# Designing a nanobody against an HSP20 surface

A tryptophan on a β-strand is the most distinctive residue of this site on heat shock protein HSP20 from Syntrophoarchaeum. Around it lie a proline, an arginine and several aliphatic side chains.

Target sequence, possibly a single domain: MVDLPEEVFTTPPRDPIVDLFLADGEIHVTCELLGVDEESIHVCVKERTLVIHATGGMDIHTREIWLPVPVETDEIKKHYKNGVLEIILKQRSS

Starting binder, a 113-residue nanobody: QVQLQESGGGLVQAGGSLRLSCAASGNILSTSNNGWYRQAPGKEREFVAAIDIGGILVYADSVKGRFTISRDNAKNTVYLQMNSLKPEDTAVYYCASGNNEYWGQGTQVTVSS

Predicted complex (target, then binder):
Amino acid sequence: MVDLPEEVFTTPPRDPIVDLFLADGEIHVTCELLGVDEESIHVCVKERTLVIHATGGMDIHTREIWLPVPVETDEIKKHYKNGVLEIILKQRSS
Amino acid sequence: QVQLQESGGGLVQAGGSLRLSCAASGNILSTSNNGWYRQAPGKEREFVAAIDIGGILVYADSVKGRFTISRDNAKNTVYLQMNSLKPEDTAVYYCASGNNEYWGQGTQVTVSS
């Protein structure tokens, strides 16, 4: 049986979990993104910033993640499952 | 005017360790994203490690588990701890800040086999 007073309304505040690594010319980004509608997830790159925008109910979720290398902005792959958003970007050679 | 200065490079045997420092003339290290890049002779500059303004750490796969980036805001300094060094790590190491607008002059790291 779920204890509603603590578990339902008092999700502890925390920073979203973000993990980034670069391998084989790609940047792999994993971001915890709880409580959003998958269809609302929009991902784009502006300059050196990866922007993630999503909604869940009336909540708006925005995350900006700095990229240490330039990337191809028209080749963004994303996959959302179990509250985790995975993003793969191709590093732009130059 | 922002100035970045790397230090701590040198000659070290394979398997050894070095700690690089990047000092800034202003507060840019505490207010921006910071990174380490390296360039070996005849090769393009490549990413090594970064710490963003929010504290997110990023590593190139080739150094993950061996190198650690950190920031000391009180000393206005960013560090790169390099352990288990390999000859392939031989390069000039550059500190960058301000979304890579500002760069230091570099410090040579040479790892002998």
């Amino acid at each position: 049986m779920v204890d509603l007073p603590e578990e339902v309304f008092t999700t502890p505040p925390r920073d979203p979990i973000v993990d980034l690594f670069l391998a084989d010319g790609e940047i792999h980004v994993t971001c915890e993104l709880l409580g959003v509608d998958e269809e609302s997830i929009h991902v784009c790159v502006k300059e050196r910033t990866l922007v993630i925008h999503a909604t869940g109910g009336m909540d708006i979720h925005t995350r900006e993640i700095w990229l240490p290398v330039p990337v191809e902005t028209d080749e963004i792959k994303k996959h959302y499952k179990n509250g985790v958003l995975e993003i793969i970007l191709k590093q732009r050679s130059s | 005017q922002v100035q970045l200065q790397e230090s701590g490079g040198g000659l070290v045997q394979a398997g050894g360790s070095l700690r690089l420092s990047c000092a800034a003339s202003g507060n840019i290290l505490s207010t921006s994203n910071n990174g380490w890049y390296r360039q070996a002779p005849g090769k393009e500059r490549e990413f090594v490690a970064a710490i963003d303004i929010g504290g997110i750490l990023v590593y190139a796969d080739s150094v993950k588990g061996r190198f650690t980036i950190s920031r000391d805001n009180a000393k206005n300094t960013v560090y790169l701890q390099m352990n288990s060094l390999k000859p392939e790590d031989t390069a000039v190491y550059y500190c960058a800040s301000g979304n890579n607008e500002y760069w230091g002059q570099g410090t040579q790291v040479t790892v002998s086999s």

All structures and binding outcomes here are computational estimates, and none has been measured. Numbering is sequential along each chain rather than by an antibody convention.

The tryptophan is target W66. In the starting model, binder N33 (CDR1), A50 and D52 (CDR2) rest against it, and N99 (CDR3) hydrogen-bonds to it. Binder I56 meets target V18, binder V58 meets target L20 and P68, and framework F47 covers target L22, P68 and V69. Binder Y37 hydrogen-bonds to the backbone of target P68, while binder Y59 and D61 pair their backbones with that of target L22.

Each trial changes the best design so far and is compared with it.

## Trial 1: N33→Y + D52→T

If N33→Y + D52→T is introduced, binding is predicted to weaken greatly. Both original residues lie against target W66, and the variant cannot be placed reliably. A tyrosine ring may crowd the tryptophan, but the two changes cannot be judged separately.

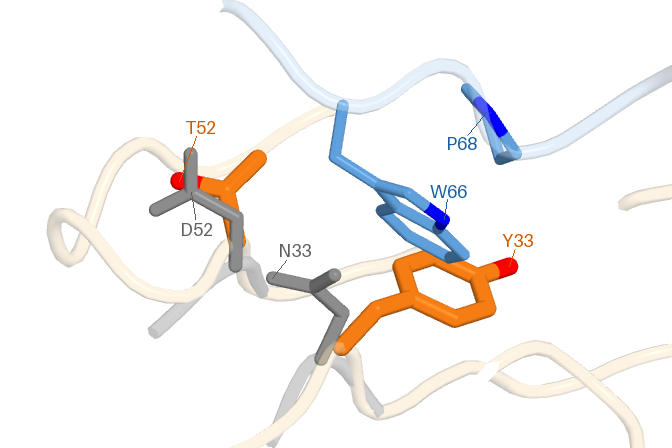
N33→Y + D52→T overlaid on the earlier pose near W66 and P68, with old side chains gray, new ones orange and target residues blue. Only one of the repeated predictions is pictured each time, with dashes for its possible hydrogen bonds; the text follows the consensus of the predictions, so the two can differ.

## Trial 2: N100→W

Introduced into this binder, N100→W is a predicted setback. In CDR3, N100 only grazes target R48, W66 and P68. Tryptophan yields no dependable model of the complex, perhaps because its rigid ring is too large for this spot.

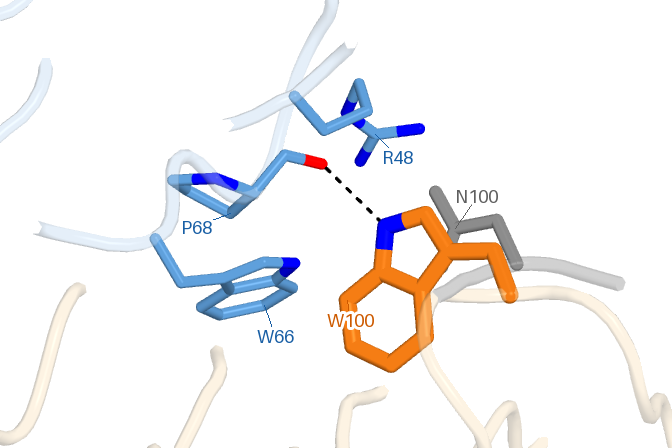
N100→W beside target R48, W66 and P68.

## Trial 3: I56→V

The I56→V change is expected to hurt binding. Isoleucine packs against target V18, whereas the valine variant has no clear binding position. Losing a carbon may leave the side chain too short for this hydrophobic contact.

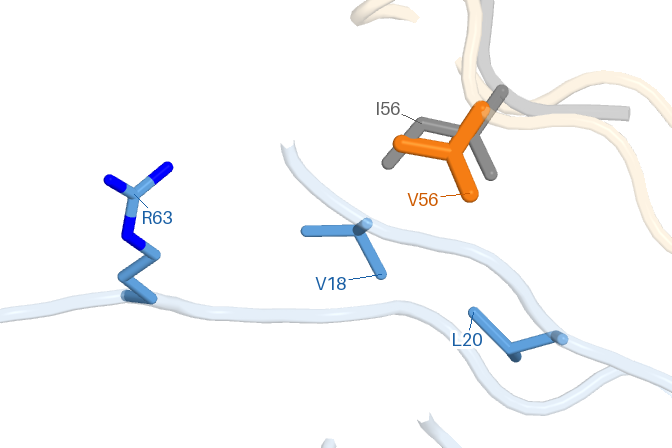
I56→V with target V18, L20 and R63.

## Trial 4: V58→Q

With V58→Q, predicted binding weakens. Valine sits against target L20 and P68, and with glutamine the pose becomes uncertain. These nonpolar neighbors probably offer an amide little in return for the water it must shed.

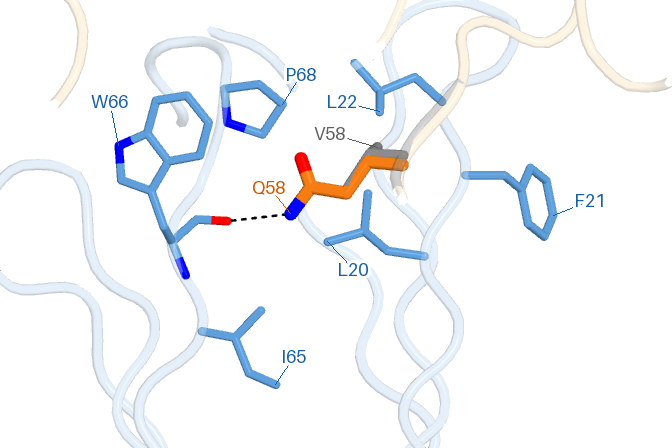
V58→Q among target L20, F21, L22, I65, W66 and P68.

## Trial 5: Y59→L

Y59→L is a computed setback for binding. This CDR2 tyrosine hydrogen-bonds to target L22 backbone to backbone, which leucine could also do, yet no trustworthy pose emerges. The contacts do not explain the loss, though the ring may support the binder's own structure.

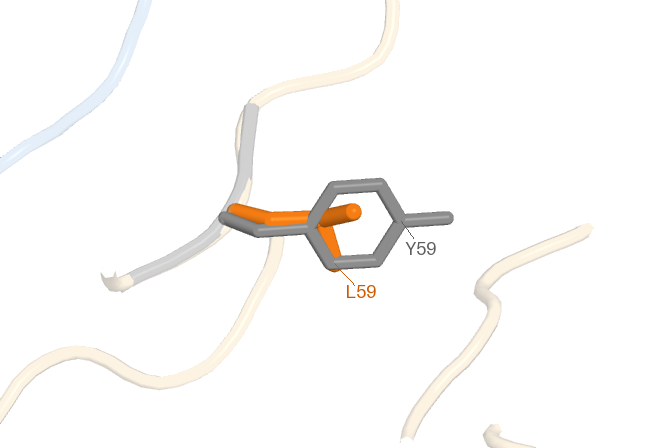
Y59→L overlaid on the earlier pose, with no target residue close enough to draw.

## Trial 6: N33→M + Y59→M

The N33→M + Y59→M pair is predicted to hurt binding severely. It alters both a neighbor of target W66 and a backbone partner of target L22, and the resulting complex is too uncertain to read. Either change could be responsible.

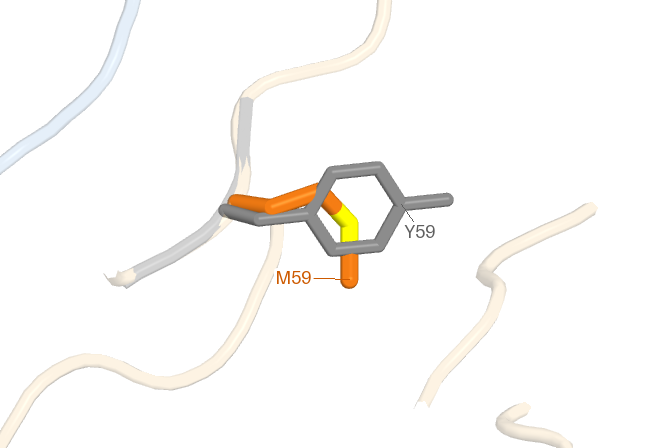
Y59→M overlaid on the earlier pose, with no target residue in drawing range.

## Trial 7: N100→L

If N100→L is introduced, binding is expected to stay about the same. Leucine packs against target R48 and W66, which asparagine only brushes. It apparently fits more easily than tryptophan, but the added nonpolar contact brings no clear gain. The starting binder remains the best design so far.

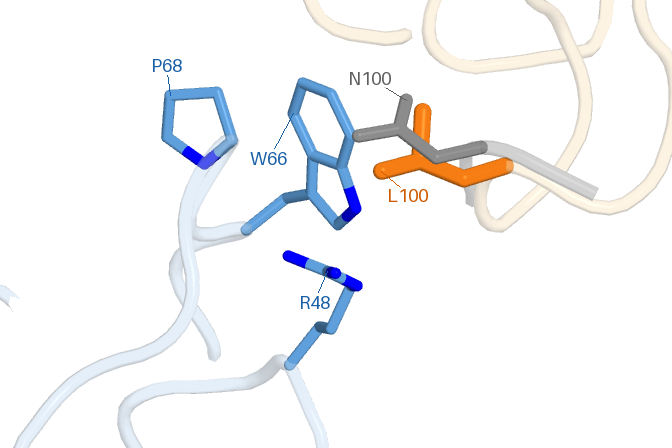
N100→L next to target R48, W66 and P68.

## Trial 8: V58→M

In this binder, V58→M is a predicted improvement. Methionine keeps valine's contacts with target L20 and P68 and also reaches W66, while binder I56 gains contact with target I65. Glutamine is similarly long, so the benefit likely comes from combining reach with nonpolar character. M58 is carried forward.

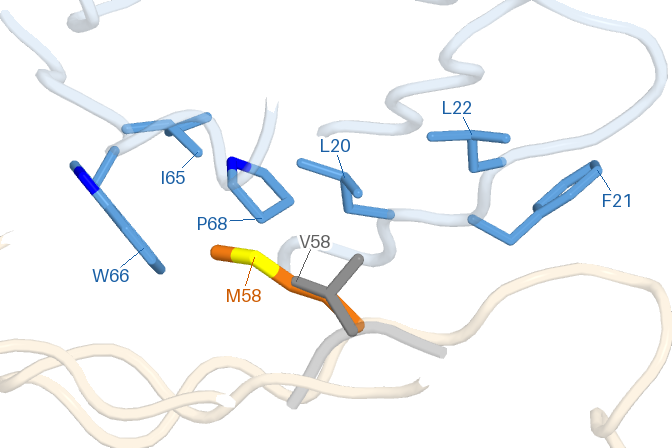
V58→M amid target L20, F21, L22, I65, W66 and P68.

## Trial 9: N33→W

The N33→W change is computed to hurt binding badly. Asparagine lies against target W66, and tryptophan in its place leaves the binder without a credible pose. Every larger residue tried here belongs to a much poorer design, suggesting limited room, although only this trial isolates the position.

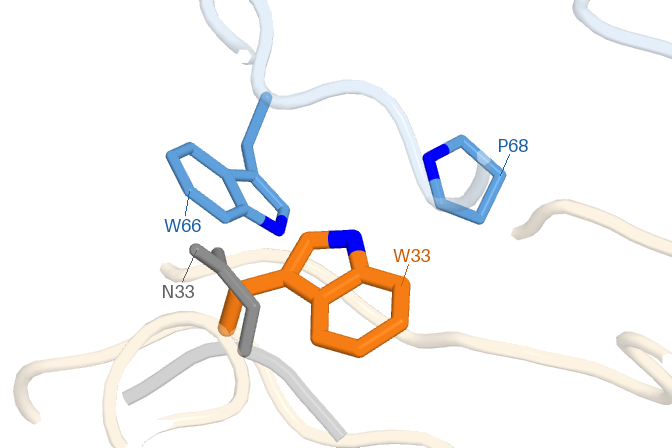
N33→W near target W66 and P68.

## Trial 10: A50→G + N100→D

If A50→G + N100→D is introduced, binding is predicted to improve. Aspartate turns the glancing contacts of N100 into a salt bridge with target R48, and binder N99 now leans on that arginine too. Glycine gives up most of alanine's contact with target W66, and binder I56 loses target I65.

Charge pairing is a plausible cause, but this trial cannot divide the credit. Both changes join M58 in the best design so far.

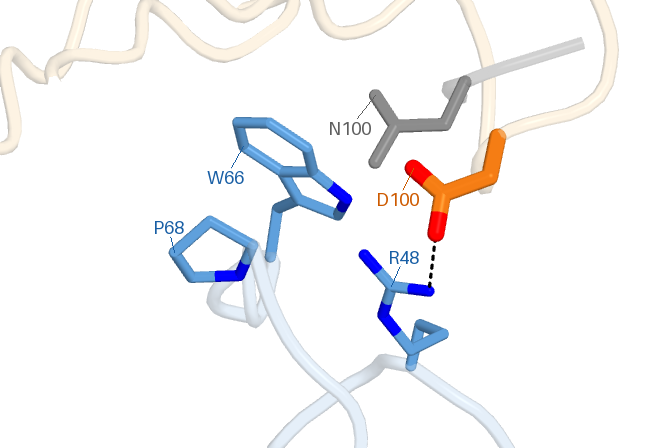
N100→D with target R48, W66 and P68.

## Trial 11: M58→V

Introduced here, M58→V is an expected setback. Methionine spans target L20, W66 and P68, but valine retains only L20, and binder I56 loses target V18. This reversal supports the case for a long nonpolar side chain, so M58 stays.

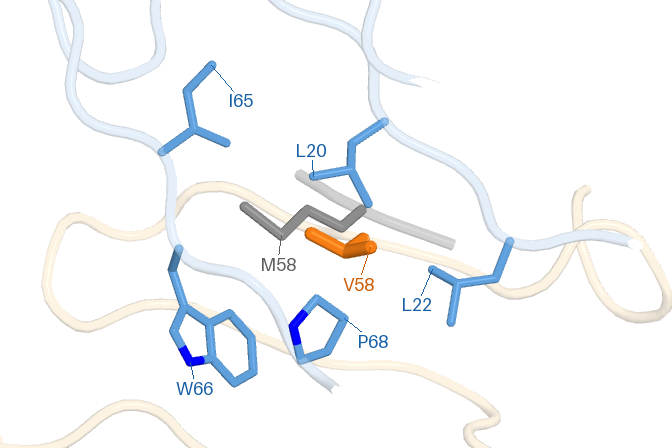
M58→V with target L20, L22, I65, W66 and P68.

## Trial 12: N99→G

The N99→G change is predicted to be neutral for binding. Asparagine packs against target R48 and hydrogen-bonds to W66, while glycine merely skims W66. The lost contacts do not explain this tolerance, which shows that a modelled hydrogen bond need not contribute much. N99 is retained.

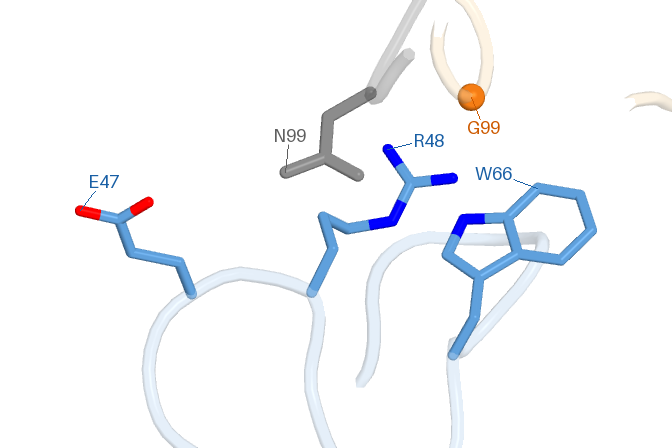
N99→G near target E47, R48 and W66.

## Trial 13: G50→E + G98→D

With G50→E + G98→D, predicted binding weakens sharply. The glycines, in CDR2 and CDR3, each make faint contact with target W66, and their replacement leaves no reliable pose. Added bulk, buried charge or lost backbone flexibility could be at fault, at either position.

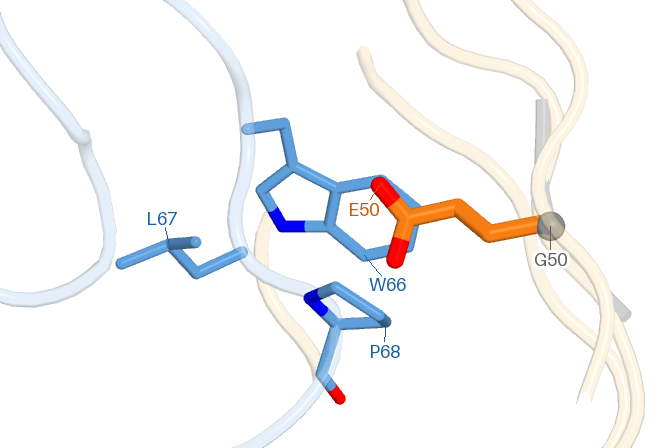
G50→E overlaid on the earlier pose beside target W66, L67 and P68.

## Trial 14: I51→V

I51→V is a neutral change for computed binding. At this CDR2 position, isoleucine and valine both have only marginal contact with target W66, so shortening the side chain probably matters little. The change is not kept.

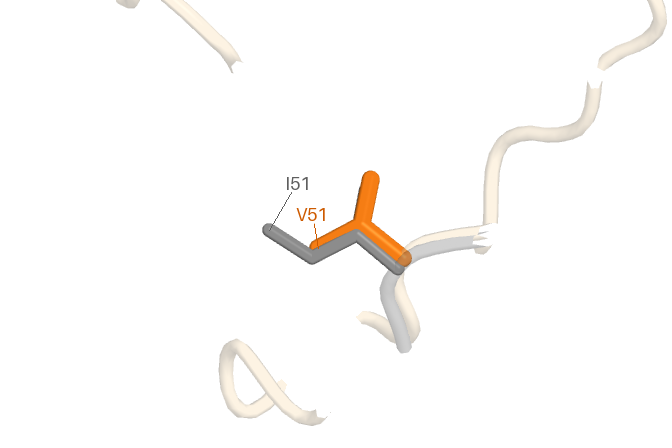
I51→V, with no target residue near enough to show.

## Trial 15: I56→L

The I56→L change is predicted to help binding. Both isomers pack against target V18, so the contacts alone do not account for the gain. Leucine branches farther from the backbone and may fit better, consistent with the poorer showing of the shorter valine. L56 is carried forward.

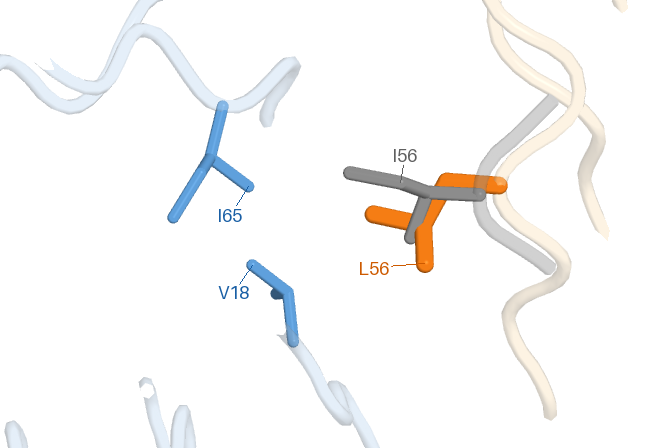
I56→L with target V18 and I65.

## Trial 16: D100→N

If D100→N is introduced, binding is expected to weaken. The salt bridge gives way to light contact with target R48, W66 and P68, and binder N99 no longer packs against R48. Since the two side chains are nearly the same size, this points to the charge as valuable. D100 stays, while the separate effect of A50→G remains unknown.

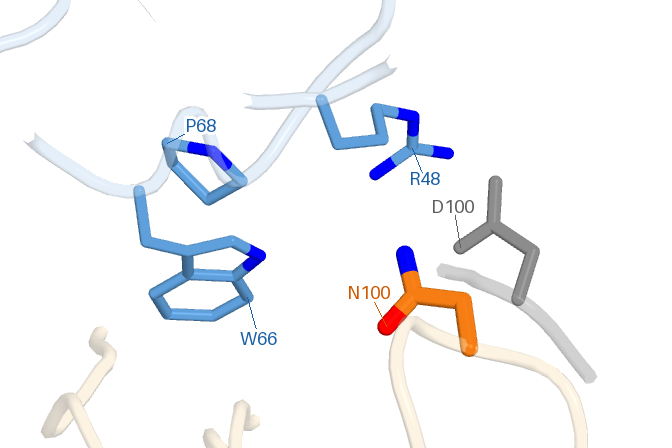
D100→N beside target R48, W66 and P68.

## The final design

The best design overall carries A50→G + I56→L + V58→M + N100→D: QVQLQESGGGLVQAGGSLRLSCAASGNILSTSNNGWYRQAPGKEREFVAGIDIGGLLMYADSVKGRFTISRDNAKNTVYLQMNSLKPEDTAVYYCASGNDEYWGQGTQVTVSS

It is predicted to bind far better than the starting nanobody, with moderate confidence in the modelled interface. That model also shows a salt bridge between framework K64 and target D19, which no trial tests directly.

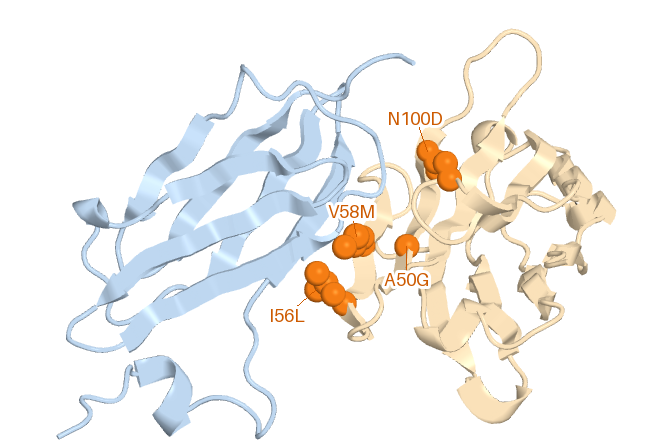
The final complex, with the target pale blue, the binder pale orange and side chains that differ from the start as orange spheres.

## What this target wants from a binder

The predictions favor well-fitted nonpolar side chains in CDR2 and a negative charge in CDR3. Binder position 58 does best with a long, flexible methionine spanning target L20, W66 and P68. Position 56 favors leucine against target V18, and position 100 favors aspartate opposite target R48.

They also favor keeping N33 beside target W66 and tyrosine at binder position 59. Binder Y37, F47 and D61 contact the target in both the starting and final models, but are never varied. Positions 51 and 99 tolerate the smaller residues tried.

The changes to avoid, on these predictions, are bulk at binder position 33, tryptophan at 100, a short or polar side chain at 58, valine at 56, and acidic residues at 50 and 98 together.